Antibody substitutions at a cysteine-rich loop of benzoyl-CoA oxygenase component A

A methionine set between a cysteine and a glutamate marks the middle of this site, with acidic residues on one side and hydrophobic ones on the other. The target is benzoyl-CoA oxygenase component A from Thermosediminibacteraceae, possibly a single domain of it, and the binder is an antibody Fv. Nothing here was measured: all structures and outcomes come from a structure prediction model.

Target sequence: MLVIDKTECIGCGTCFHLCPFDAIKEKHYGGKEIYEVIEESCMECLLCLKACPLRAVNWKEEDFERWDSVDKVC

Starting design: VH: QVQLQQPGTDLVKPGASVKLSCKASGYTFTHNLMHWVKQRPGQGLEWIGNIRPKSGKINQNEKFKNKATLTVDKSSSTAYMHLSSLTSEDSAVYYCAIKRYGVLYWGQGTTLTVSS VL: DIVMTQSQKFMSTSVGDRVSVTCKASQNVREVLAWYQQKPGQSPKALIYSADLRSSGVPDRFTGSGSGTDFTLTISDVQSEDLTEYFCEQLFSLPMTFGGGTKLEIK

Structure prediction before any mutation:
Amino acid sequence: MLVIDKTECIGCGTCFHLCPFDAIKEKHYGGKEIYEVIEESCMECLLCLKACPLRAVNWKEEDFERWDSVDKVC
Amino acid sequence: QVQLQQPGTDLVKPGASVKLSCKASGYTFTHNLMHWVKQRPGQGLEWIGNIRPKSGKINQNEKFKNKATLTVDKSSSTAYMHLSSLTSEDSAVYYCAIKRYGVLYWGQGTTLTVSS
Amino acid sequence: DIVMTQSQKFMSTSVGDRVSVTCKASQNVREVLAWYQQKPGQSPKALIYSADLRSSGVPDRFTGSGSGTDFTLTISDVQSEDLTEYFCEQLFSLPMTFGGGTKLEIK
């Protein structure tokens, strides 16, 4: 399943505008506007993952820490 | 590793119903949509629908709305597809599949034969 | 429904050749296109996702290209095990739809 890392998201809205299934919604987090994948609507087409400029969209592997292994190495 | 176990064959009579199973392992069952696909020789592949195991939400191809019913049993990590009012046109290989990392991971398929 | 068309059902080629399999969508599907290989009696195996990204473990001789409506799977240095069937898949819009398949045969 796809998730947006709330700490990486800058709120640019690219994923929201591209999603063909309207599975991206604006949310308020920590005093800023970010985006969230609505699990019930997501078809996992990957358009948002490929388009995100900050690579904030990734796979939720097993409810572990960060699922972007590049961040863990760096 | 992802594994989707399906029975290899099933033989049924016209007019009957059948419930096809797909047992998942090697991943968290509730994290991925379960898709069902029909393949007949010479007819290509047809998407039947999907089910979200966590919520039970279904998206279904209109063509199959009166033919197929999708369910899950989260406790056994098993997806089911019930096919009703079987005819010879329902004779096909039926796959379950999950979409992960941008591609479908397919079960082995169940060959359903409607005997008349 | 988005119709996915593979206009050539059969293509003849030789080991060592370069062959291209095409897939055309009836509507813009952006890059939401995958390619699969299916050998007789087996379930499909993933090759390409997001139009041009190779799935894990897929040899470099398989490359995907295209976006929008016109897509190509190219096999360079064709091997004997590549002489089988290939089809595309879109999930830009429900229902998910597939190309009719292209079977590569020995020349």
């Amino acid at each position: 399943m796809l998730v947006i890392d709330k700490t990486e998201c800058i709120g640019c809205g690219t994923c929201f505008h591209l999603c063909p299934f309207d599975a991206i919604k604006e949310k308020h987090y920590g005093g800023k506007e970010i985006y969230e994948v609505i699990e019930e609507s997501c078809m996992e087409c990957l358009l948002c993952l490929k388009a995100c400029p900050l690579r904030a969209v990734n796979w939720k592997e097993e409810d572990f820490e960060r699922w972007d292994s590049v961040d863990k190495v760096c | 590793q992802v594994q989707l176990q399906q029975p290899g064959t099933d033989l049924v009579k016209p007019g009957a119903s059948v419930k096809l199973s797909c047992k998942a392992s090697g991943y968290t069952f509730t994290h991925n949509l379960m898709h069902w696909v029909k393949q007949r020789p010479g007819q290509g592949l047809e998407w039947i629908g999907n089910i979200r195991p966590k919520s039970g939400k279904i998206n279904q191809n209109e063509k199959f709305k009166n033919k197929a019913t999708l369910t899950v049993d989260k406790s056994s990590s098993t997806a089911y597809m019930h096919l009703s009012s079987l005819t010879s046109e329902d004779s096909a290989v039926y796959y379950c599949a999950i979409k992960r990392y941008g591609v479908l991971y397919w079960g082995q398929g169940t060959t359903l034969t409607v005997s008349s | 429904d988005i119709v996915m068309t593979q206009s050539q059902k059969f293509m003849s080629t030789s080991v060592g050749d370069r062959v291209s399999v095409t897939c055309k969508a009836s509507q813009n599907v952006r890059e939401v296109l995958a390619w699969y290989q299916q050998k007789p009696g087996q379930s499909p195996k993933a090759l390409i996702y997001s139009a041009d990204l190779r799935s894990s473990g897929v040899p470099d001789r398989f490359t995907g290209s295209g976006s929008g409506t016109d897509f190509t799977l190219t096999i360079s240095d064709v091997q004997s095990e590549d002489l089988t069937e290939y089809f595309c898949e879109q999930l830009f819009s429900l229902p998910m739809t597939f190309g009719g398949g292209t079977k590569l045969e020995i020349k």

Numbering is sequential along each chain. H: and L: mark the antibody's heavy and light chains, and unprefixed residues are the target's. At the start, H:L33, L:L91 and L:L94 surround the methionine, M43. CDR-H2 faces E39 and E40, CDR-H3 reaches W59 and E61, and the light chain covers P20, F21 and C45 to L47. Each design is built on the best design so far and compared with it.

H:L33Y + H:Y101W + L:S50T leaves the prediction about level and is not kept. H:Y33 still touches M43 and adds a hydrogen bond to the E40 backbone. H:W101 trades the tyrosine's bond to E61 for packing on L46, which L:T50 also reaches. H:R52 and H:S55 lose hydrogen bonds, so gains and losses may cancel.

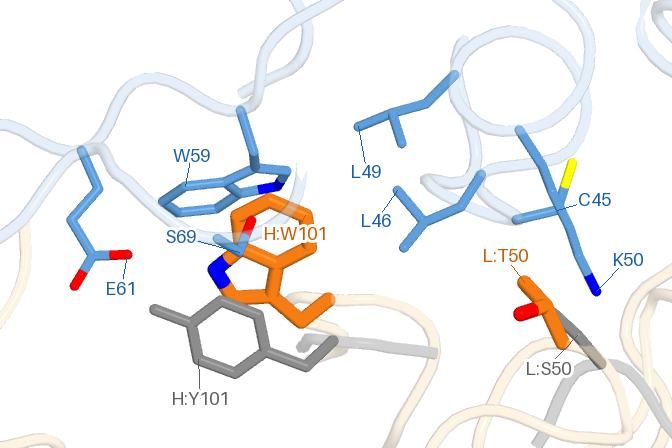
H:Y101W and L:S50T near L46, K50, W59 and E61, with old side chains gray, new ones orange and target residues blue. These views use one predicted model apiece and draw its polar contacts as dashes; the description keeps to bonds found in a majority of the models.

H:T28N + H:S55N + H:R100M is about as likely to bind, by the model, and is set aside. H:N55 gives up the serine's hydrogen bond to E40, H:M100 cannot keep the arginine's salt bridge to E61, and H:N28 makes no lasting contact. New contacts from H:H31 to D63 and H:Y101 to F64 may compensate.

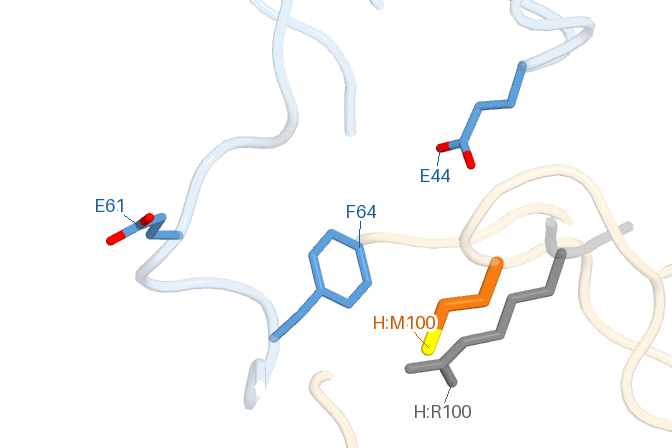
H:R100M with E44, E61 and F64.

H:S55N + H:K57R + L:L94W comes out far behind in the prediction, with no reliable placement on the target. Previously H:K57 bonded to the E40 backbone and L:L94 lay against F21 and M43. Since H:S55N was tolerated in the preceding design, suspicion falls on the other two substitutions; tryptophan may be too bulky beside M43.

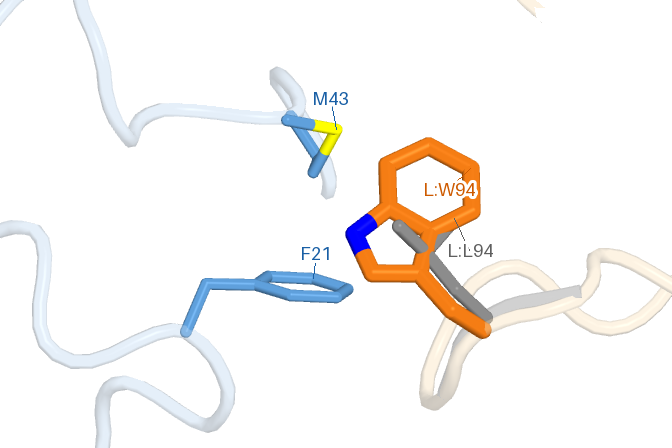
L:L94W with F21 and M43, laid onto the earlier design's pose.

H:Y101K + L:S50Q makes no appreciable predicted difference, and the starting design stays. H:K101 retains W59 but does not engage E61, despite its complementary charge. L:Q50 adds contact with L46 and a hydrogen bond to the C45 backbone.

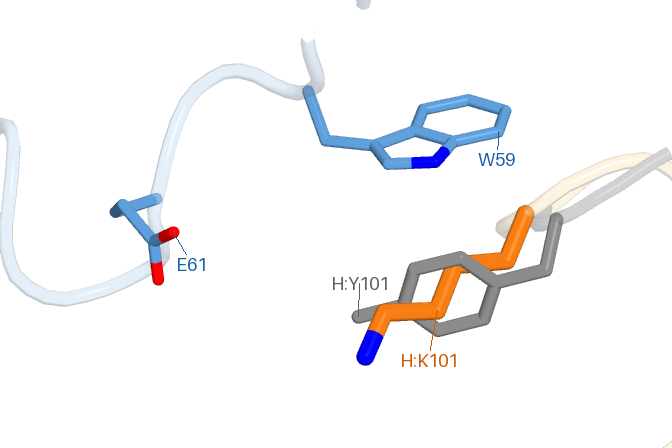
H:Y101K with W59 and E61.

H:N32Q + L:S50F is a predicted gain and becomes the best design so far. H:Q32, like the asparagine, only grazes M1 and E44. Where the CDR-L2 serine met just K50, L:F50 spreads across L46, L47 and K50, although L:D52 loses its salt bridge to K50. Covering two leucines with an aromatic ring is a plausible benefit, but neither substitution is tested alone.

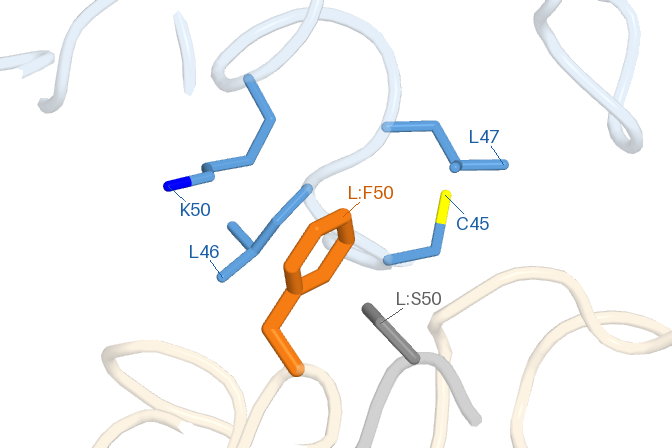
L:S50F with C45, L46, L47 and K50.

With H:R52Y + L:F50S + L:F92S the modelled interface holds roughly steady, and the substitutions are dropped. H:Y52 bonds to E39 but loses the arginine's E40 salt bridge and backbone bonds. The serines give up packing on L46, L47 and P20. New hydrogen bonds from H:K57 to S41 and L:R30 to the L18 backbone hardly explain the tie, which cautions against crediting L:F50 alone for the earlier gain.

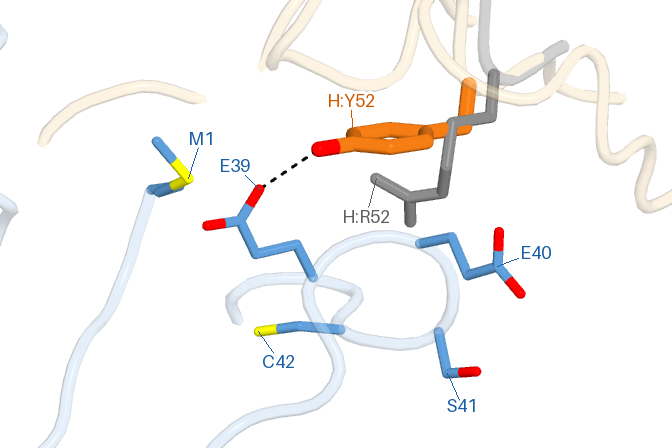
H:R52Y with E39, E40, S41 and C42.

H:R52Y + H:G102I + L:V32Q is a large predicted loss, and the model cannot settle on a complex. H:R52Y has already appeared without a net penalty. The others put a branched side chain where glycine skirted E44 and L46, and a polar amide where valine covered C45 and L47. Crowding or a polarity mismatch could be responsible.

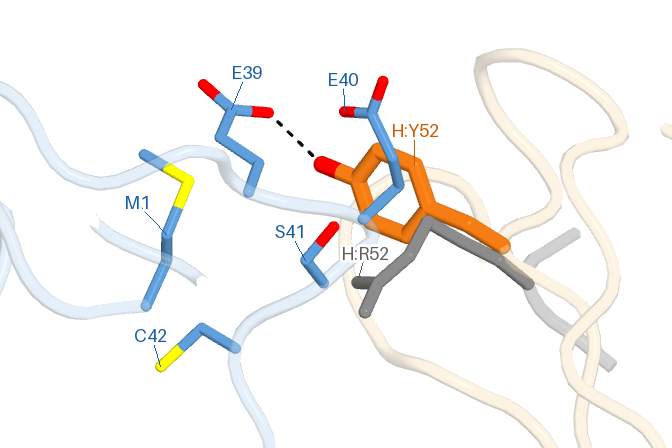
H:R52Y with M1 and E39 through C42.

H:T28H + H:Y101M + H:G102L is predicted to diminish binding sharply, leaving no dependable pose. H:T28 had no stable contact, while H:Y101 rested on W59. Tryptophan and lysine were tolerated at H:101, so the repeated replacement of H:G102 is the likelier problem. CDR-H3 may need the space or flexibility of glycine.

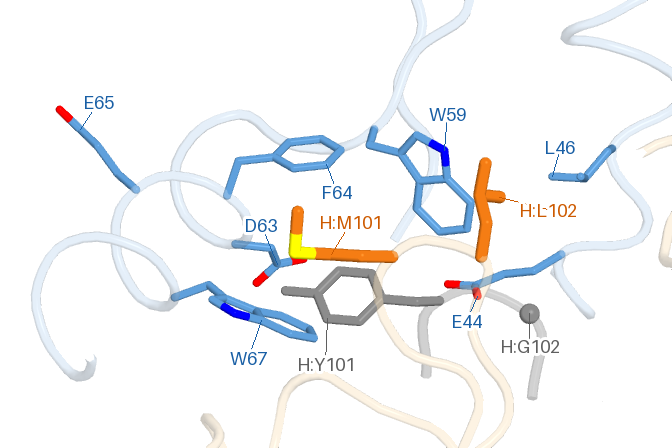
H:Y101M and H:G102L with E44, L46, W59 and F64.

H:R100K + L:L91E + L:L94W is much less likely to bind, by the model, which finds no convincing arrangement. Lysine conserves the charge of H:R100, paired with D63 in the best design so far. The CDR-L3 substitutions look more disruptive, placing an acid where leucine touched M43, close to E44, and again enlarging the residue against F21.

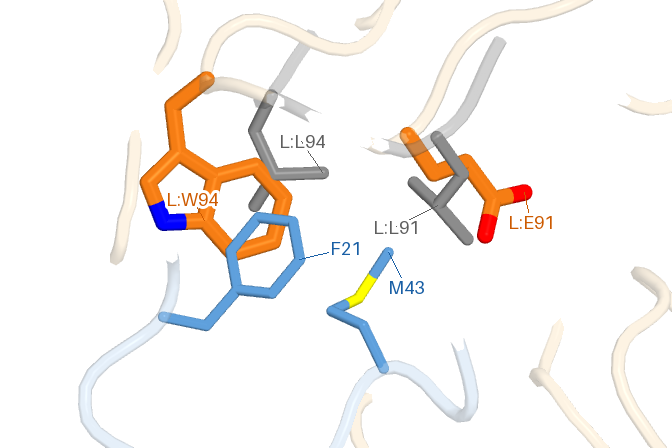
L:L91E and L:L94W with F21 and M43.

H:S55R + H:G102T + L:L53Y comes out behind in the prediction. H:R55 merely rests on E40, where serine made a hydrogen bond. H:T102 gains L46 and W67, and L:Y53 adds K72 to its W67 contact. However, L:Y49 leaves L46 and L:L91 leaves M43, suggesting that new contacts at the edge come at the center's expense.

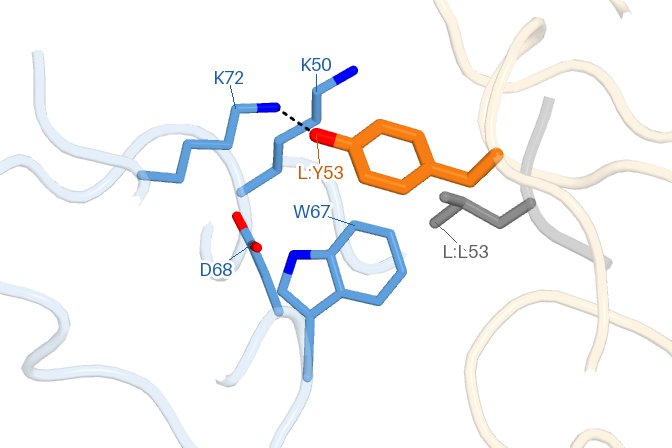
L:L53Y with K50, W67, D68 and K72.

With H:R100L + L:L91R + L:L94G the modelled interface deteriorates severely, and no pose is credible. The substitutions remove the charge that paired with D63, put a long cation beside M43 and delete the side chain covering F21. Both charges at L:91 have now accompanied large losses, though always alongside changes at H:100 and L:94.

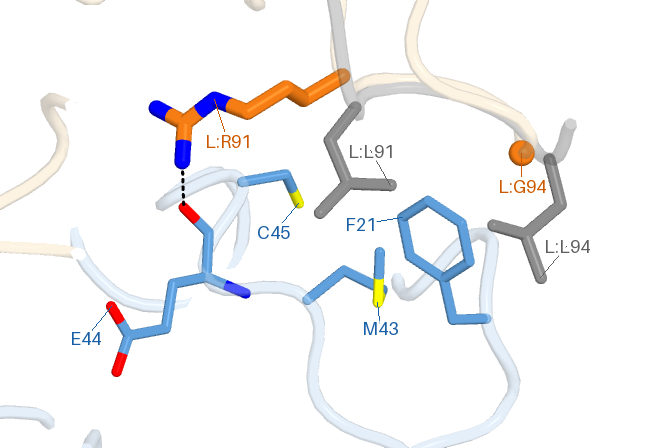
L:L91R and L:L94G with F21, M43, E44 and C45.

H:Q32V + H:K57Y + L:Y49K falls far behind in the prediction, and its position on the target is unresolved. H:Q32 had little contact to lose. H:K57, however, bonded to the E40 backbone, and the framework residue L:Y49 packed on L46. Removing a cation from the acidic side and adding one to the hydrophobic side may be unfavorable in both places.

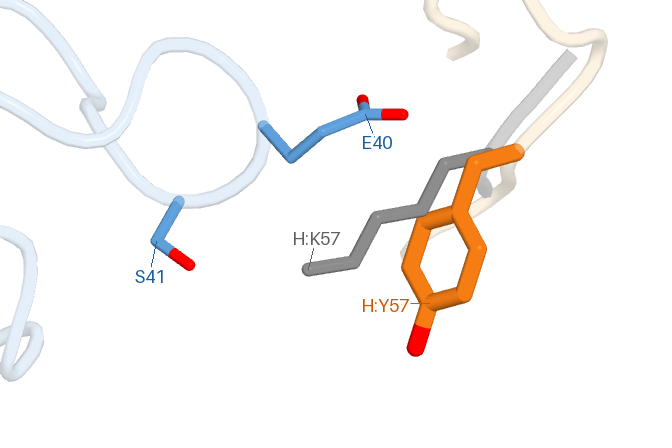
H:K57Y with E40 and S41, laid onto the earlier design's pose.

H:H31R + L:F92L is a predicted loss. The histidine touched M1 and hydrogen-bonded to E62, whereas H:R31 only brushes M1 and the nearby acids, forming no salt bridge. L:L92 keeps P20 but no longer reaches L47. Serine at L:92 was tolerated earlier, which points tentatively to the arginine.

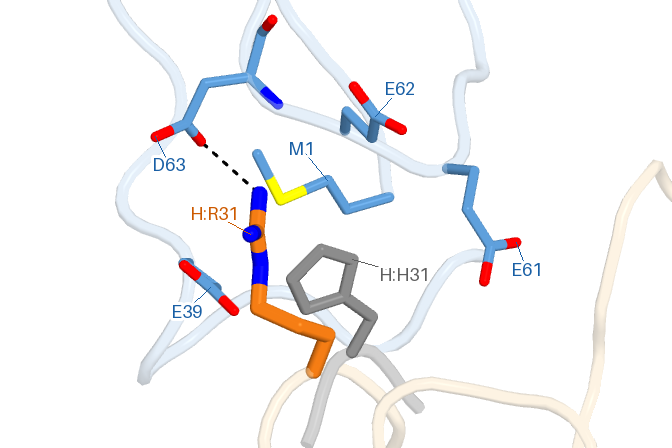
H:H31R with M1, E39, E62 and D63.

H:N50H + H:Y101G is predicted to diminish binding greatly and yields no trustworthy complex. Histidine adds bulk where H:N50 lay at the edge of M43, and glycine removes the ring that rested on W59. Both tolerated replacements at H:101 kept that contact, so its removal may matter.

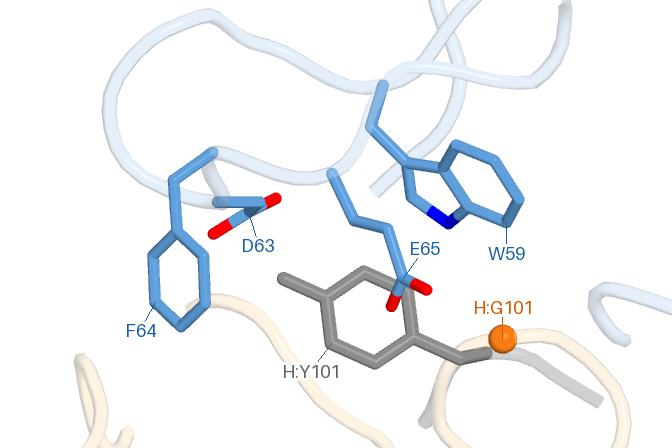
H:Y101G with W59, D63, F64 and E65.

H:H31K + H:S55Q + L:L94Y is far less likely to bind, by the model, and has no well-defined pose. The original residues contacted M1 and E62, E40, and F21, respectively. A long cation at H:31 and a large aromatic at L:94 both echo earlier losses, and their effects cannot be separated here.

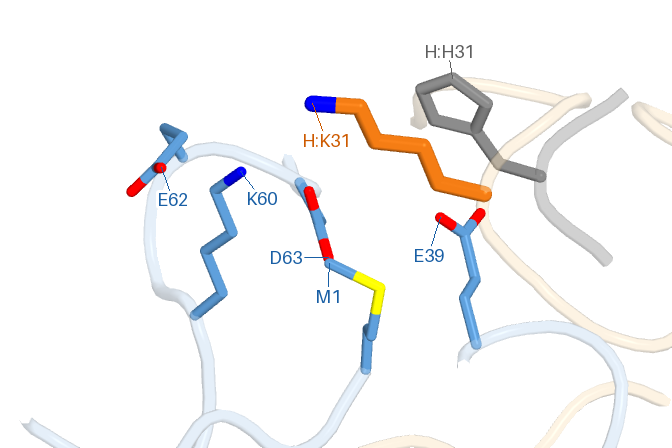
H:H31K with M1, E39, E62 and D63.

H:Q32H + H:K99R + L:L53M is predicted to boost binding, and all three are carried forward. Unlike the barely engaged glutamine, H:H32 hydrogen-bonds to E44 and D63 and packs against W59 and F64, as suits a ring that is both polar and aromatic. H:R99 sits more firmly on E44 than lysine did, while L:M53 gives up W67. H:R100 bridges to E61, and L:L91 shifts from M43 to C45. The gain plausibly arises around E44.

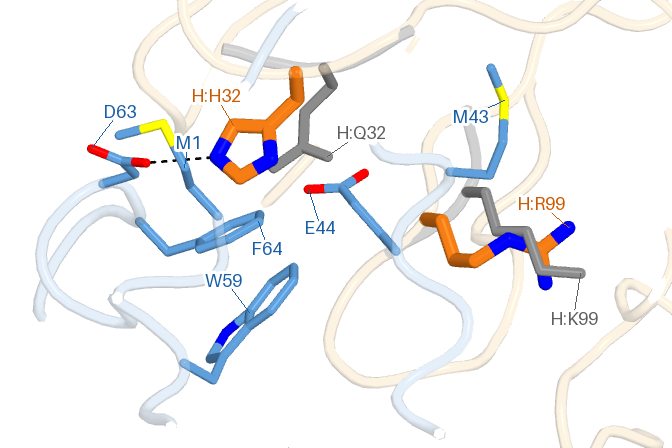
H:Q32H and H:K99R with E44, W59, D63 and F64.

H:R52N + H:R100F + L:F50Y brings a large predicted loss. The short H:N52 loses the arginine's bonds to the E39 and C42 backbones, and H:F100 exchanges the E61 salt bridge for packing on W59 and W67. H:K54 also ends up near the like-charged K60. L:Y50 keeps the phenylalanine's contacts, so removing both arginines from an acidic surface is the likelier cause.

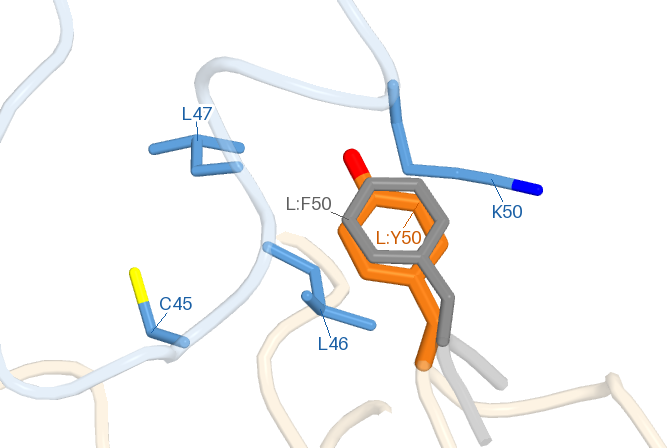
L:F50Y with C45, L46, L47 and K50.

H:Y27L + H:H31N + L:L91N comes out ahead in the prediction and is kept. L:N91 replaces packing on C45 with a hydrogen bond to the M43 backbone, which a small neutral amide can supply without burying a charge. H:N31 touches M1 where histidine had bonded to D63, and H:L27 gives up F64. H:H32 leaves W59 and H:L33 leaves M43. The new backbone bond may help, but the contacts only partly explain the gain.

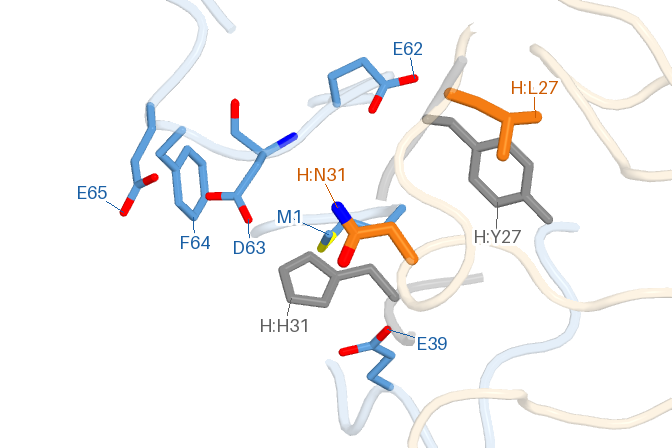
H:H31N and H:Y27L with M1, E62, D63 and F64.

This design is the best overall, differing from the start by H:Y27L + H:H31N + H:N32H + H:K99R + L:S50F + L:L53M + L:L91N. It comes out far ahead of the start in the prediction, although confidence in its interface is only moderate.

Final design: VH: QVQLQQPGTDLVKPGASVKLSCKASGLTFTNHLMHWVKQRPGQGLEWIGNIRPKSGKINQNEKFKNKATLTVDKSSSTAYMHLSSLTSEDSAVYYCAIRRYGVLYWGQGTTLTVSS VL: DIVMTQSQKFMSTSVGDRVSVTCKASQNVREVLAWYQQKPGQSPKALIYFADMRSSGVPDRFTGSGSGTDFTLTISDVQSEDLTEYFCEQNFSLPMTFGGGTKLEIK

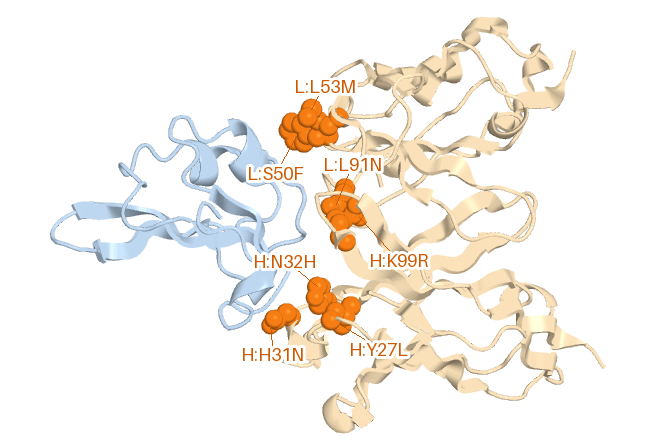
The whole final complex, with the target pale blue, the binder pale orange and side chains that differ from the start as orange spheres.

The predictions favor a binder with two chemically distinct faces, though grouped substitutions leave individual roles uncertain. Toward the acids they favor cations and hydrogen-bond donors: H:R52, H:K54, H:S55 and H:K57 at E39 and E40, H:R99 at E44, H:R100 at E61 and H:T28 at E62. Histidine at H:32 and asparagine at H:31 accompany gains. Toward P20, L46 and L47 they favor hydrophobic cover from L:V32, L:Y49, L:F50 and L:F92, although the last two can be exchanged in some combinations. W59 appears to suit a sizeable side chain at H:101.

The center looks least forgiving. The predictions favor leucine at L:94 against F21 and M43, a neutral amide at L:91 for the M43 backbone, and glycine at H:102. They disfavor designs that replace L:L94 or H:K57, add a side chain at H:102, put a charge at L:91 or a long cation at H:31, or remove H:R52 and H:R100 together.